# Side-chain replacements in a minibinder for lambda NinG

NinG is a recombination protein of bacteriophage lambda. The site considered here is built mostly from helices, with some loop residues alongside, and it mixes exposed hydrophobic side chains with charged ones, many of them acidic.

Target sequence: MTQRAVNDICRETELAEGLGCISCGTKTAFAWHAGHYRTTAAAGHLRFTRFNIHLQCDVCNVYKSGNIEAYRTALVERYGEAAVLALENNNTPHRWTVEELKEIRLAALADLRALKKLEAA

Starting minibinder, 80 residues: SKLTKEEKEKLRFVRKGLIQLRVFGRFGPEKPPVKDFMRKRILSVLSEEQQEKVAPILLAFRAEDDPEDVFKEIKKAIGL

A model of the two together, with the target as the first chain:
Amino acid sequence: MTQRAVNDICRETELAEGLGCISCGTKTAFAWHAGHYRTTAAAGHLRFTRFNIHLQCDVCNVYKSGNIEAYRTALVERYGEAAVLALENNNTPHRWTVEELKEIRLAALADLRALKKLEAA
Amino acid sequence: SKLTKEEKEKLRFVRKGLIQLRVFGRFGPEKPPVKDFMRKRILSVLSEEQQEKVAPILLAFRAEDDPEDVFKEIKKAIGL
């Protein structure tokens, strides 16, 4: 449940900013996903890192298998290559404890509630 | 106090941006260029005079701060 909460806040914040799909830029999609730049399988230590997770349309995330080349190009354009290289070179291992997972989940849900409250107003 | 429709939308965008800026600071290693992008987006809806007053507040904003407290400080600084 922790990954869903983090994915949800990452997806919803970028939708609220009007940013569009990180890979192709579309602002309309059949379905919106929280796309991981470095996959959980390859980089489990980054699975809750906000900078590793950005809004993607279903076409890029599912049908183009993440569209990673365009993803990277957009991250470099938006945030600079130094930040992207730091993400790519972050291989510091981390084992997630139950206490850490609970704290992360509660924080993500709290931020999501705050965002939804603003959107409802 | 009465706010115009445009002022209300501006403040709403700022509030959303503060939550997003905190989310970047809360989950994973903090990266200055990433926070710079978020700060620029928040400032982009403000006048040049307002940006001068608000930019230092955004620079001082840390992940442990309550976005609502920071929002109140911003409102005070720009007179809304």

Every structure and binding outcome described here was computed with a prediction model, not measured.

The starting binder met the target with two helices. The first lay against target residues including Arg50, Asp111 and Leu118, while the second covered Glu17, Leu19 and Tyr79. Each mutant was made from the best design so far, called the reference, and compared with it.

## Gln20 to His and Phe27 to Leu

The predicted affinity of the mutant with Gln20 to His and Phe27 to Leu came out ahead of the starting design's. Both positions lie in the binder's first helix. Gln20 had rested against the target's Thr13 and Glu17; histidine kept those contacts, reached Glu14 and formed hydrogen bonds to Glu17 and Arg50. Leu27 retained the backbone hydrogen bond and packing with target Arg50 but gave up the phenyl ring's contacts with Ile104, Ala107 and Ala108.

Histidine can both donate and accept hydrogen bonds, which may suit a spot between opposite charges, though neither replacement was tested alone. Both were carried forward.

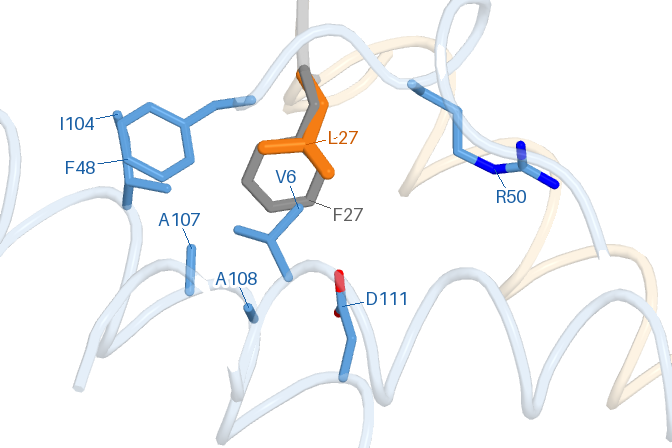
Phe27 to Leu near target Arg50, Ile104, Ala107 and Ala108, with the old side chain in gray, the new one in orange and target residues in blue. In every panel, a dashed line is a polar contact in that particular model; the text counts only contacts that most of the models share.

## Ile19 to Arg

As a variant of the reference, Ile19 to Arg was predicted to be a weaker binder. In the first helix, isoleucine had packed against the target's Ala114 and Leu115. Arginine met Leu118 instead, and the binder shifted, its Arg12 and Arg15 losing their hold on that end of the target. A long, charged side chain probably fitted this nonpolar patch poorly. Ile19 stayed.

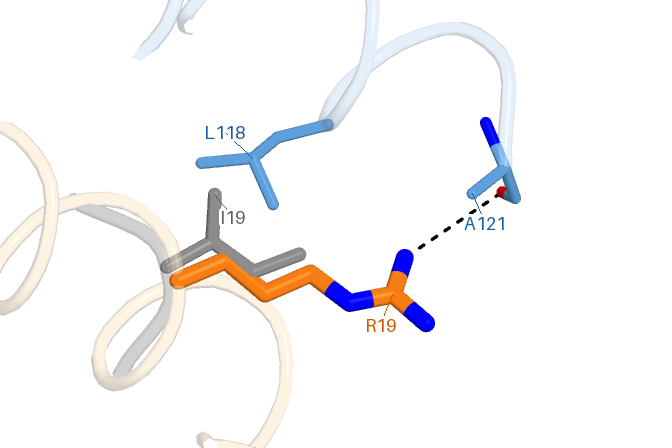
Ile19 to Arg beside target Leu118 and Ala121, with the old binder laid onto the new pose.

## Arg12 to Leu

Once Arg12 was changed to Leu, the binder was expected to grip the target more tightly than the reference did. This first-helix arginine had hydrogen-bonded to the backbone of target Leu118 and Ala121, whereas leucine simply packed against Leu118. Exposed hydrogen bonds compete with water, so covering a hydrophobic side chain may have been worth more. This mutant became the reference.

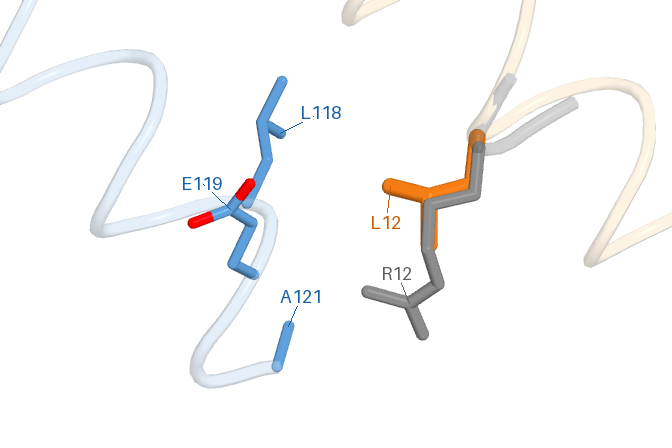
Arg12 to Leu with target Leu118, Glu119 and Ala121.

## Val34 to Gln and Met38 to Val

Applied together, Val34 to Gln and Met38 to Val were predicted to benefit binding. In the second helix, Gln34 lay against target Phe51 and Tyr79 just as valine had. Met38 had only grazed Glu17 and Tyr79, and Val38 grazed Glu17 alone. Elsewhere, binder Lys16 gained contact with target Ala16, and binder His20 parted from Glu14. These small changes do not clearly explain the gain. Both replacements were kept.

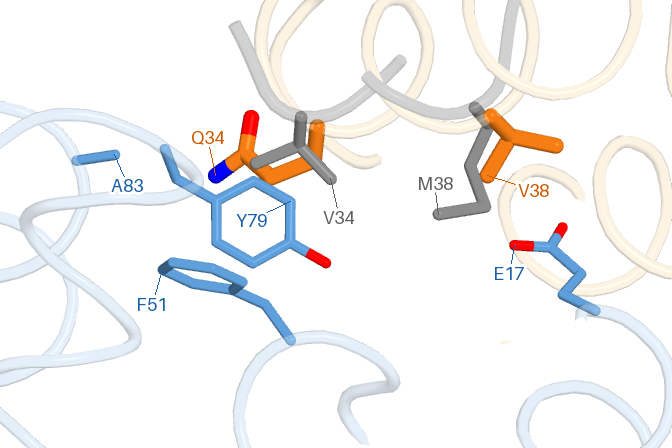
Val34 to Gln and Met38 to Val with target Glu17, Phe51, Tyr79 and Ala83.

## Phe13 to Gln

Set against the reference, the Phe13 to Gln mutant came out behind in computed affinity. The first-helix phenylalanine had leaned on target Glu17, while glutamine only brushed Ala16. A broad ring can cover the nonpolar stem of a glutamate, and losing that cover may account for the decline. The reference kept Phe13.

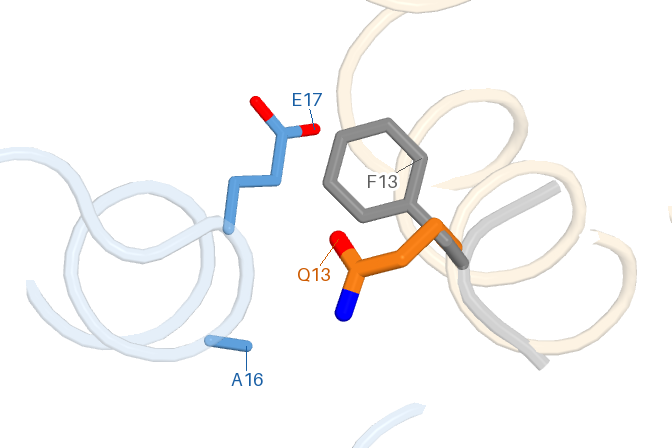
Phe13 to Gln next to target Ala16 and Glu17.

## Phe24 to Ile

The Phe24 to Ile mutant was modelled as a stronger binder than the reference. Local contact actually diminished: phenylalanine had packed against target Arg50, which isoleucine scarcely reached. Elsewhere, binder Lys16 gained a salt bridge to target Glu119, and binder Gly28 a backbone hydrogen bond to Phe51, while Arg26 lost a hydrogen bond to target Ala107 and Leu27 left target Val6. A smaller side chain may have let the first helix and the following loop settle more favorably. Ile24 was carried forward.

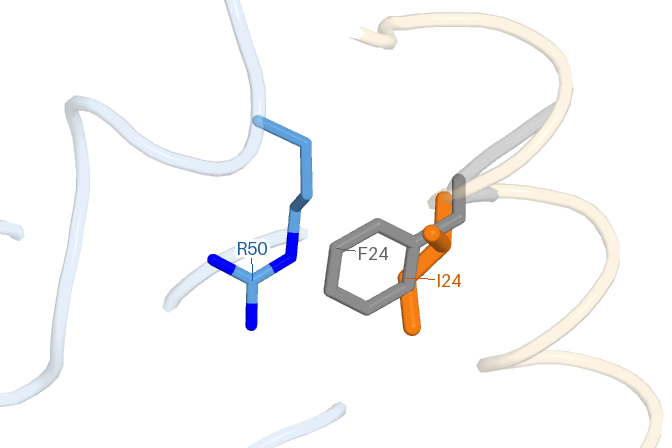
Phe24 to Ile beside target Arg50.

## Arg41 to Pro

With Arg41 changed to Pro, the binder was predicted to hold the target more loosely than the reference. From the second helix, arginine had formed a salt bridge with target Glu17, hydrogen-bonded to its backbone and lain against Leu19. Proline hardly reached Glu17. Binder His20 and Val38 also lost their packing there, and Lys16 lost its salt bridge. The missing charge is a likely cause, perhaps along with proline's tendency to disturb helices. The replacement was dropped.

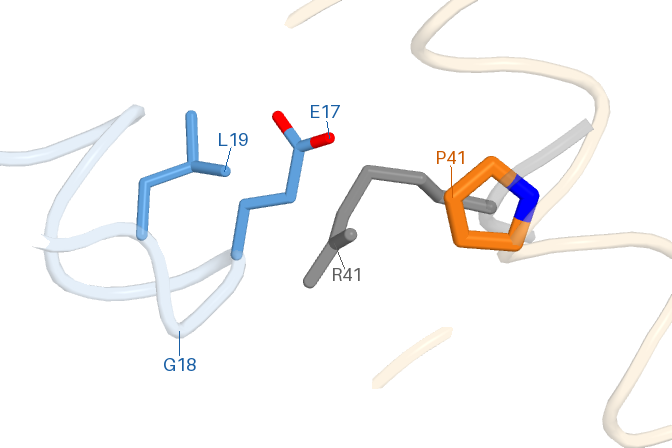
Arg41 to Pro with target Glu17, Gly18 and Leu19.

## Ile19 to Arg and Phe37 to Trp

Combining Ile19 to Arg with Phe37 to Trp was predicted to be severely detrimental to binding. In the reference, Ile19 covered target Ala114 and Leu115, and Phe37, in the second helix, sat against Leu19, Arg78 and Tyr79. The mutant could not be placed reliably on the target, so its contacts are unknown. Arg19 had already been unfavorable alone; the bulky tryptophan may have added to the trouble, but it was not tested separately. Neither was kept.

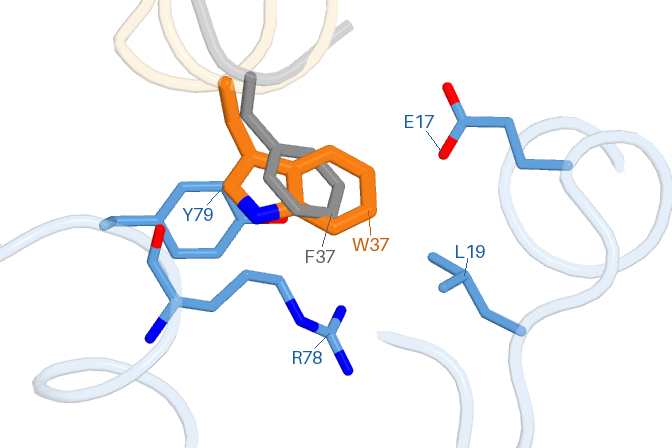
Phe37 to Trp with target Glu17, Leu19, Arg78 and Tyr79.

## Arg41 to Asn

The predicted affinity of the Arg41 to Asn mutant came out far behind that of the reference. No trustworthy bound arrangement emerged. Short and neutral, asparagine presumably could not replace arginine's attraction to target Glu17, although the contacts cannot say why the drop was larger than with proline. Arg41 remained.

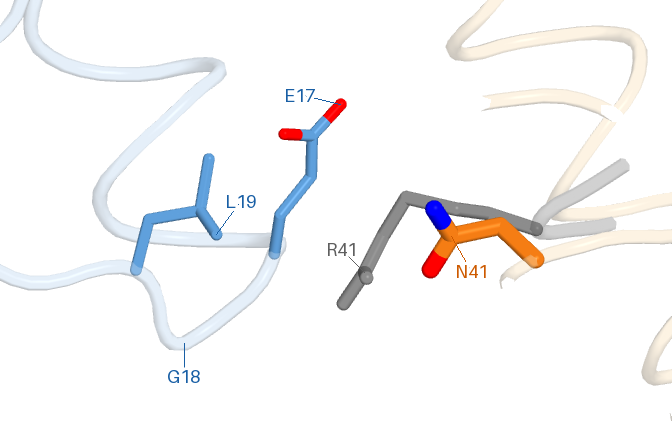
Arg41 to Asn with target Glu17, Gly18 and Leu19.

## Val23 to Ala

As a variant of the reference, Val23 to Ala was a weaker binder in the prediction. This first-helix valine had touched target Ile9 and Asp111, and alanine reached only Asp111. Binder Leu27 regained target Val6, but Gly28 and Pro29 lost their contacts with target Phe51, and Val38 lost Glu17. Removing two methyl groups probably left the spot underfilled. Valine was retained.

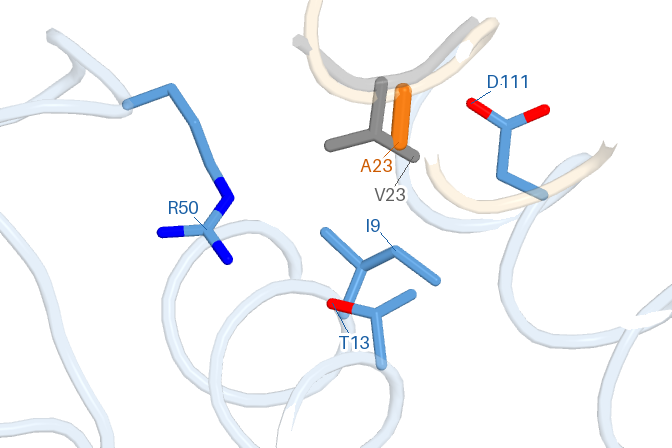
Val23 to Ala among target Ile9, Thr13, Arg50 and Asp111.

## Pro33 to Glu and Ala63 to Pro

Once Pro33 to Glu and Ala63 to Pro were made, the binder was expected to grip about as tightly as the reference. Both are loop positions. Pro33 had touched target Phe51 and Ala83, whereas glutamate touched Tyr79 and Ala83; position 63 had no lasting target contact in either form. Among other small shifts, binder Gly28 traded backbone hydrogen bonds with target Arg50 and Phe51 for one with Thr49. Gains and losses may have balanced, and the reference was unchanged.

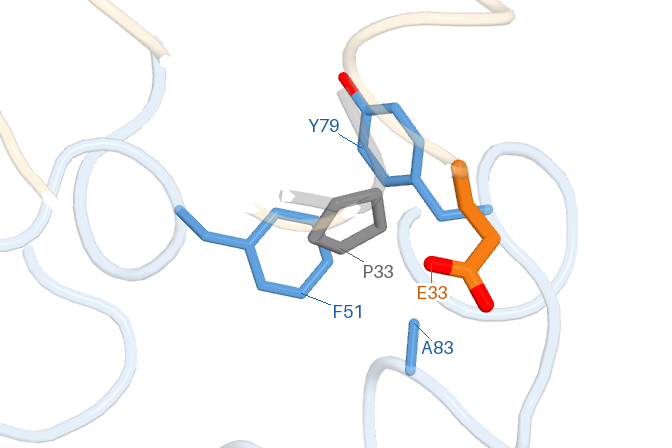
Pro33 to Glu near target Phe51, Tyr79 and Ala83.

## Arg26 to Lys and Arg41 to Lys

Applied to this binder, Arg26 to Lys and Arg41 to Lys were predicted to be jointly neutral for binding. Arg26, in the first helix, had packed against target Ala107 and formed a salt bridge with Asp111, while Arg41 had engaged Glu17 and Leu19. Each lysine made only glancing contact with the same partners. Given how proline and asparagine fared at position 41, positive charge near the acidic surface may matter more than a precise salt bridge. The arginines stayed.

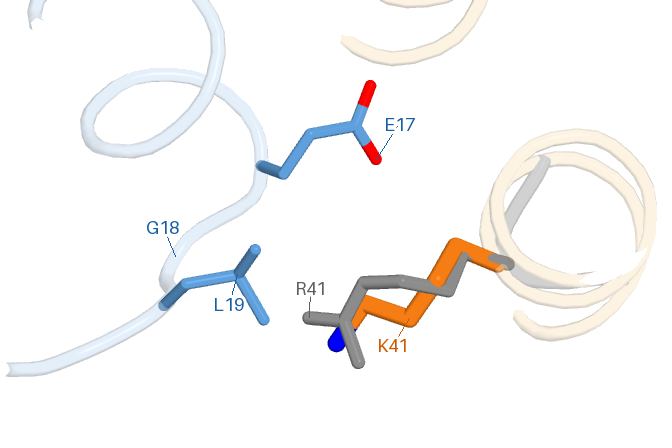
Arg41 to Lys with target Glu17, Gly18 and Leu19.

## Val23 to Met

The computed affinity of the Val23 to Met mutant fell behind the reference's. Methionine kept valine's contact with target Ile9, lost Asp111 and extended to Cys10, Thr13 and Arg50, so touching more residues did not help. Taken with the alanine result, this suggests a space suited to a compact, branched side chain. Val23 remained in place.

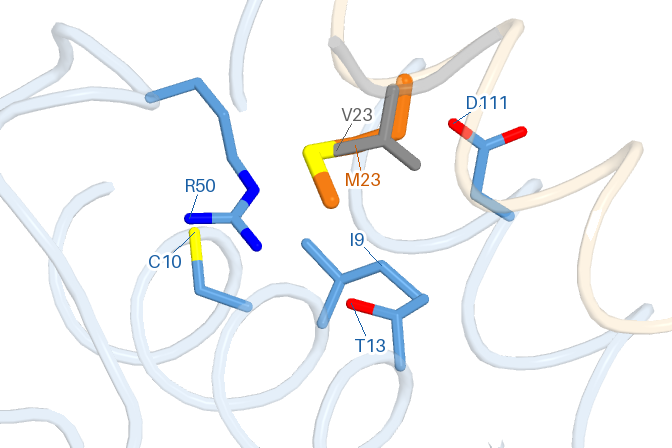
Val23 to Met among target Ile9, Cys10, Thr13, Arg50 and Asp111.

## Ile19 to Met and Gln34 to Asp

The mutant carrying Ile19 to Met and Gln34 to Asp was predicted to be a weaker binder than the reference. Met19 met target Asp111 in place of Ala114 and Leu115. Asp34 kept target Phe51 and Tyr79 but missed Arg50, which Gln34 reached in this reference, and binder Val38 lost Glu17. Either leaving the nonpolar patch or shortening and charging position 34 could be responsible. Both replacements were set aside.

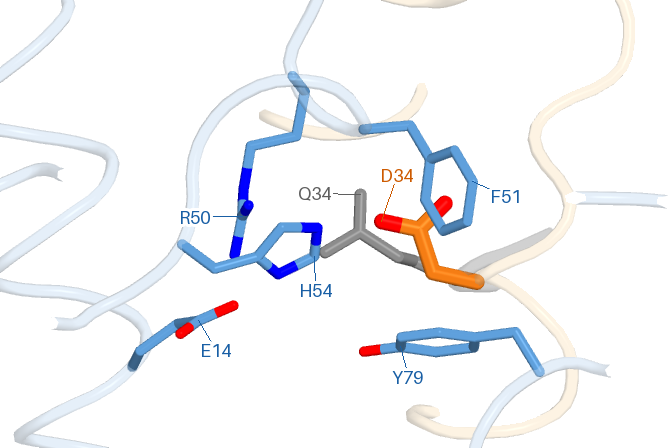
Gln34 to Asp with target Glu14, Arg50, Phe51, His54 and Tyr79.

## His20 to Asp and Phe37 to Asp

After His20 to Asp and Phe37 to Asp, the binder was expected to grip far more loosely than the reference. The model gave no dependable picture of this complex. The replacements removed the histidine that bonded to target Glu17 and Arg50 and the ring that covered Leu19, Arg78 and Tyr79. They also added negative charge to a face that had met Glu17, plausibly causing repulsion. Their effects cannot be separated, and neither was adopted.

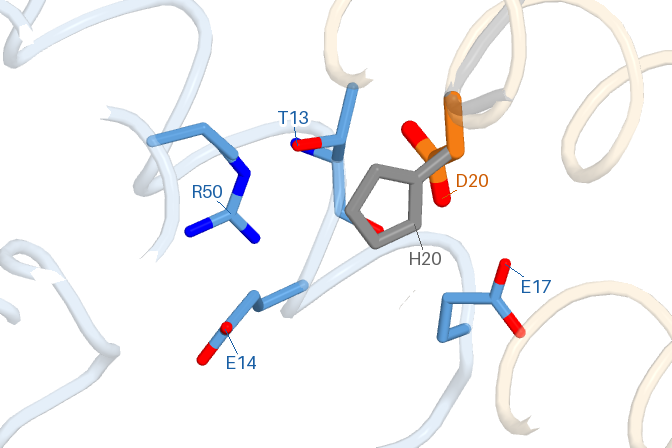
His20 to Asp with target Thr13, Glu14, Glu17 and Arg50, the mutant laid onto the earlier design's pose.

## Phe37 to Tyr

Phe37 to Tyr was predicted to be neutral for binding. Tyrosine sat against target Leu19, Arg78 and Tyr79 as phenylalanine had, although binder His20 lost its packing with Glu17. The shared ring apparently did the work, with the hydroxyl tolerated. The reference kept phenylalanine.

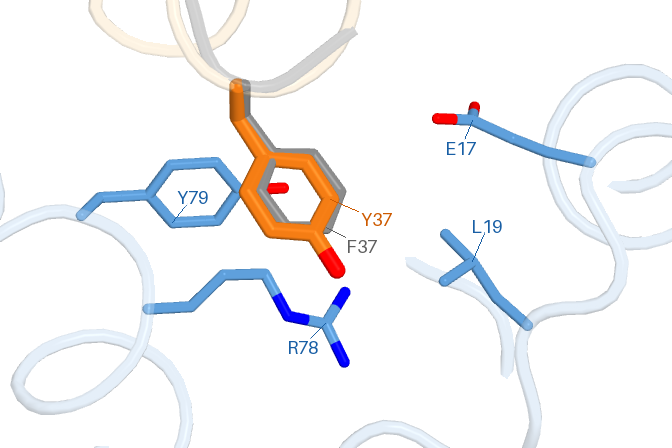
Phe37 to Tyr with target Glu17, Leu19, Arg78 and Tyr79.

## Gln34 to Glu and Phe37 to Glu

Set against the reference, the mutant with Gln34 to Glu and Phe37 to Glu came out behind in predicted affinity. Glu34 kept target Phe51 and Tyr79 and formed a salt bridge with Arg50, but sat close to the like-charged Glu14. Glu37 held only Tyr79, losing Leu19 and Arg78. Binder Lys16 also lost its salt bridge, and Gly28 its hydrogen bond to target Phe51. Repulsion and lost packing may together have outweighed the new ion pair. Neither replacement was kept.

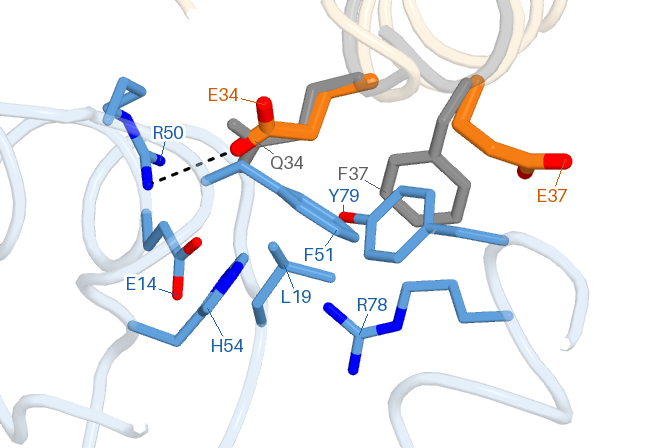
Gln34 to Glu and Phe37 to Glu with target Glu14, Leu19, Arg50, Phe51, Arg78 and Tyr79.

## What NinG wants from a binder

The best design overall was the reference established by Phe24 to Ile, which also carried Arg12 to Leu, Gln20 to His, Phe27 to Leu, Val34 to Gln and Met38 to Val. It was predicted to bind far better than the start, with a confidently modelled interface.

Final sequence: SKLTKEEKEKLLFVRKGLIHLRVIGRLGPEKPPQKDFVRKRILSVLSEEQQEKVAPILLAFRAEDDPEDVFKEIKKAIGL

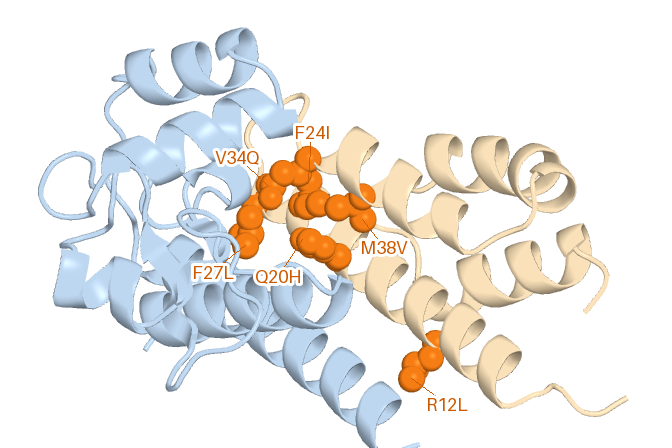
The whole final complex, with the target in pale blue, the binder in pale orange and side chains that differ from the start as orange spheres.

Along the binder's first helix, the predictions favor well-sized hydrophobic side chains: leucine at 12 against target Leu118, phenylalanine at 13 over Glu17, isoleucine at 19 on Ala114 and Leu115, and valine at 23 beside Ile9. They prefer isoleucine to phenylalanine at 24. In the second helix, they favor phenylalanine or tyrosine at 37, against target Leu19, Arg78 and Tyr79.

Around that packing, the favored designs set positive charges opposite the target's acids, most clearly at 41 near Glu17, with Lys16 facing Glu119 and Arg22 and Arg26 facing Asp111. Binder His20 links target Glu17 and Arg50, and binder Gln34 covers Phe51 and Tyr79, though each arrived with a second replacement and cannot be credited alone.

The predictions argue against arginine at 19, glutamine at 13, shrinking or lengthening the side chain at 23, and removing the charge at 41. On the less direct evidence of paired replacements, they also discourage acidic residues at 20, 34 and 37.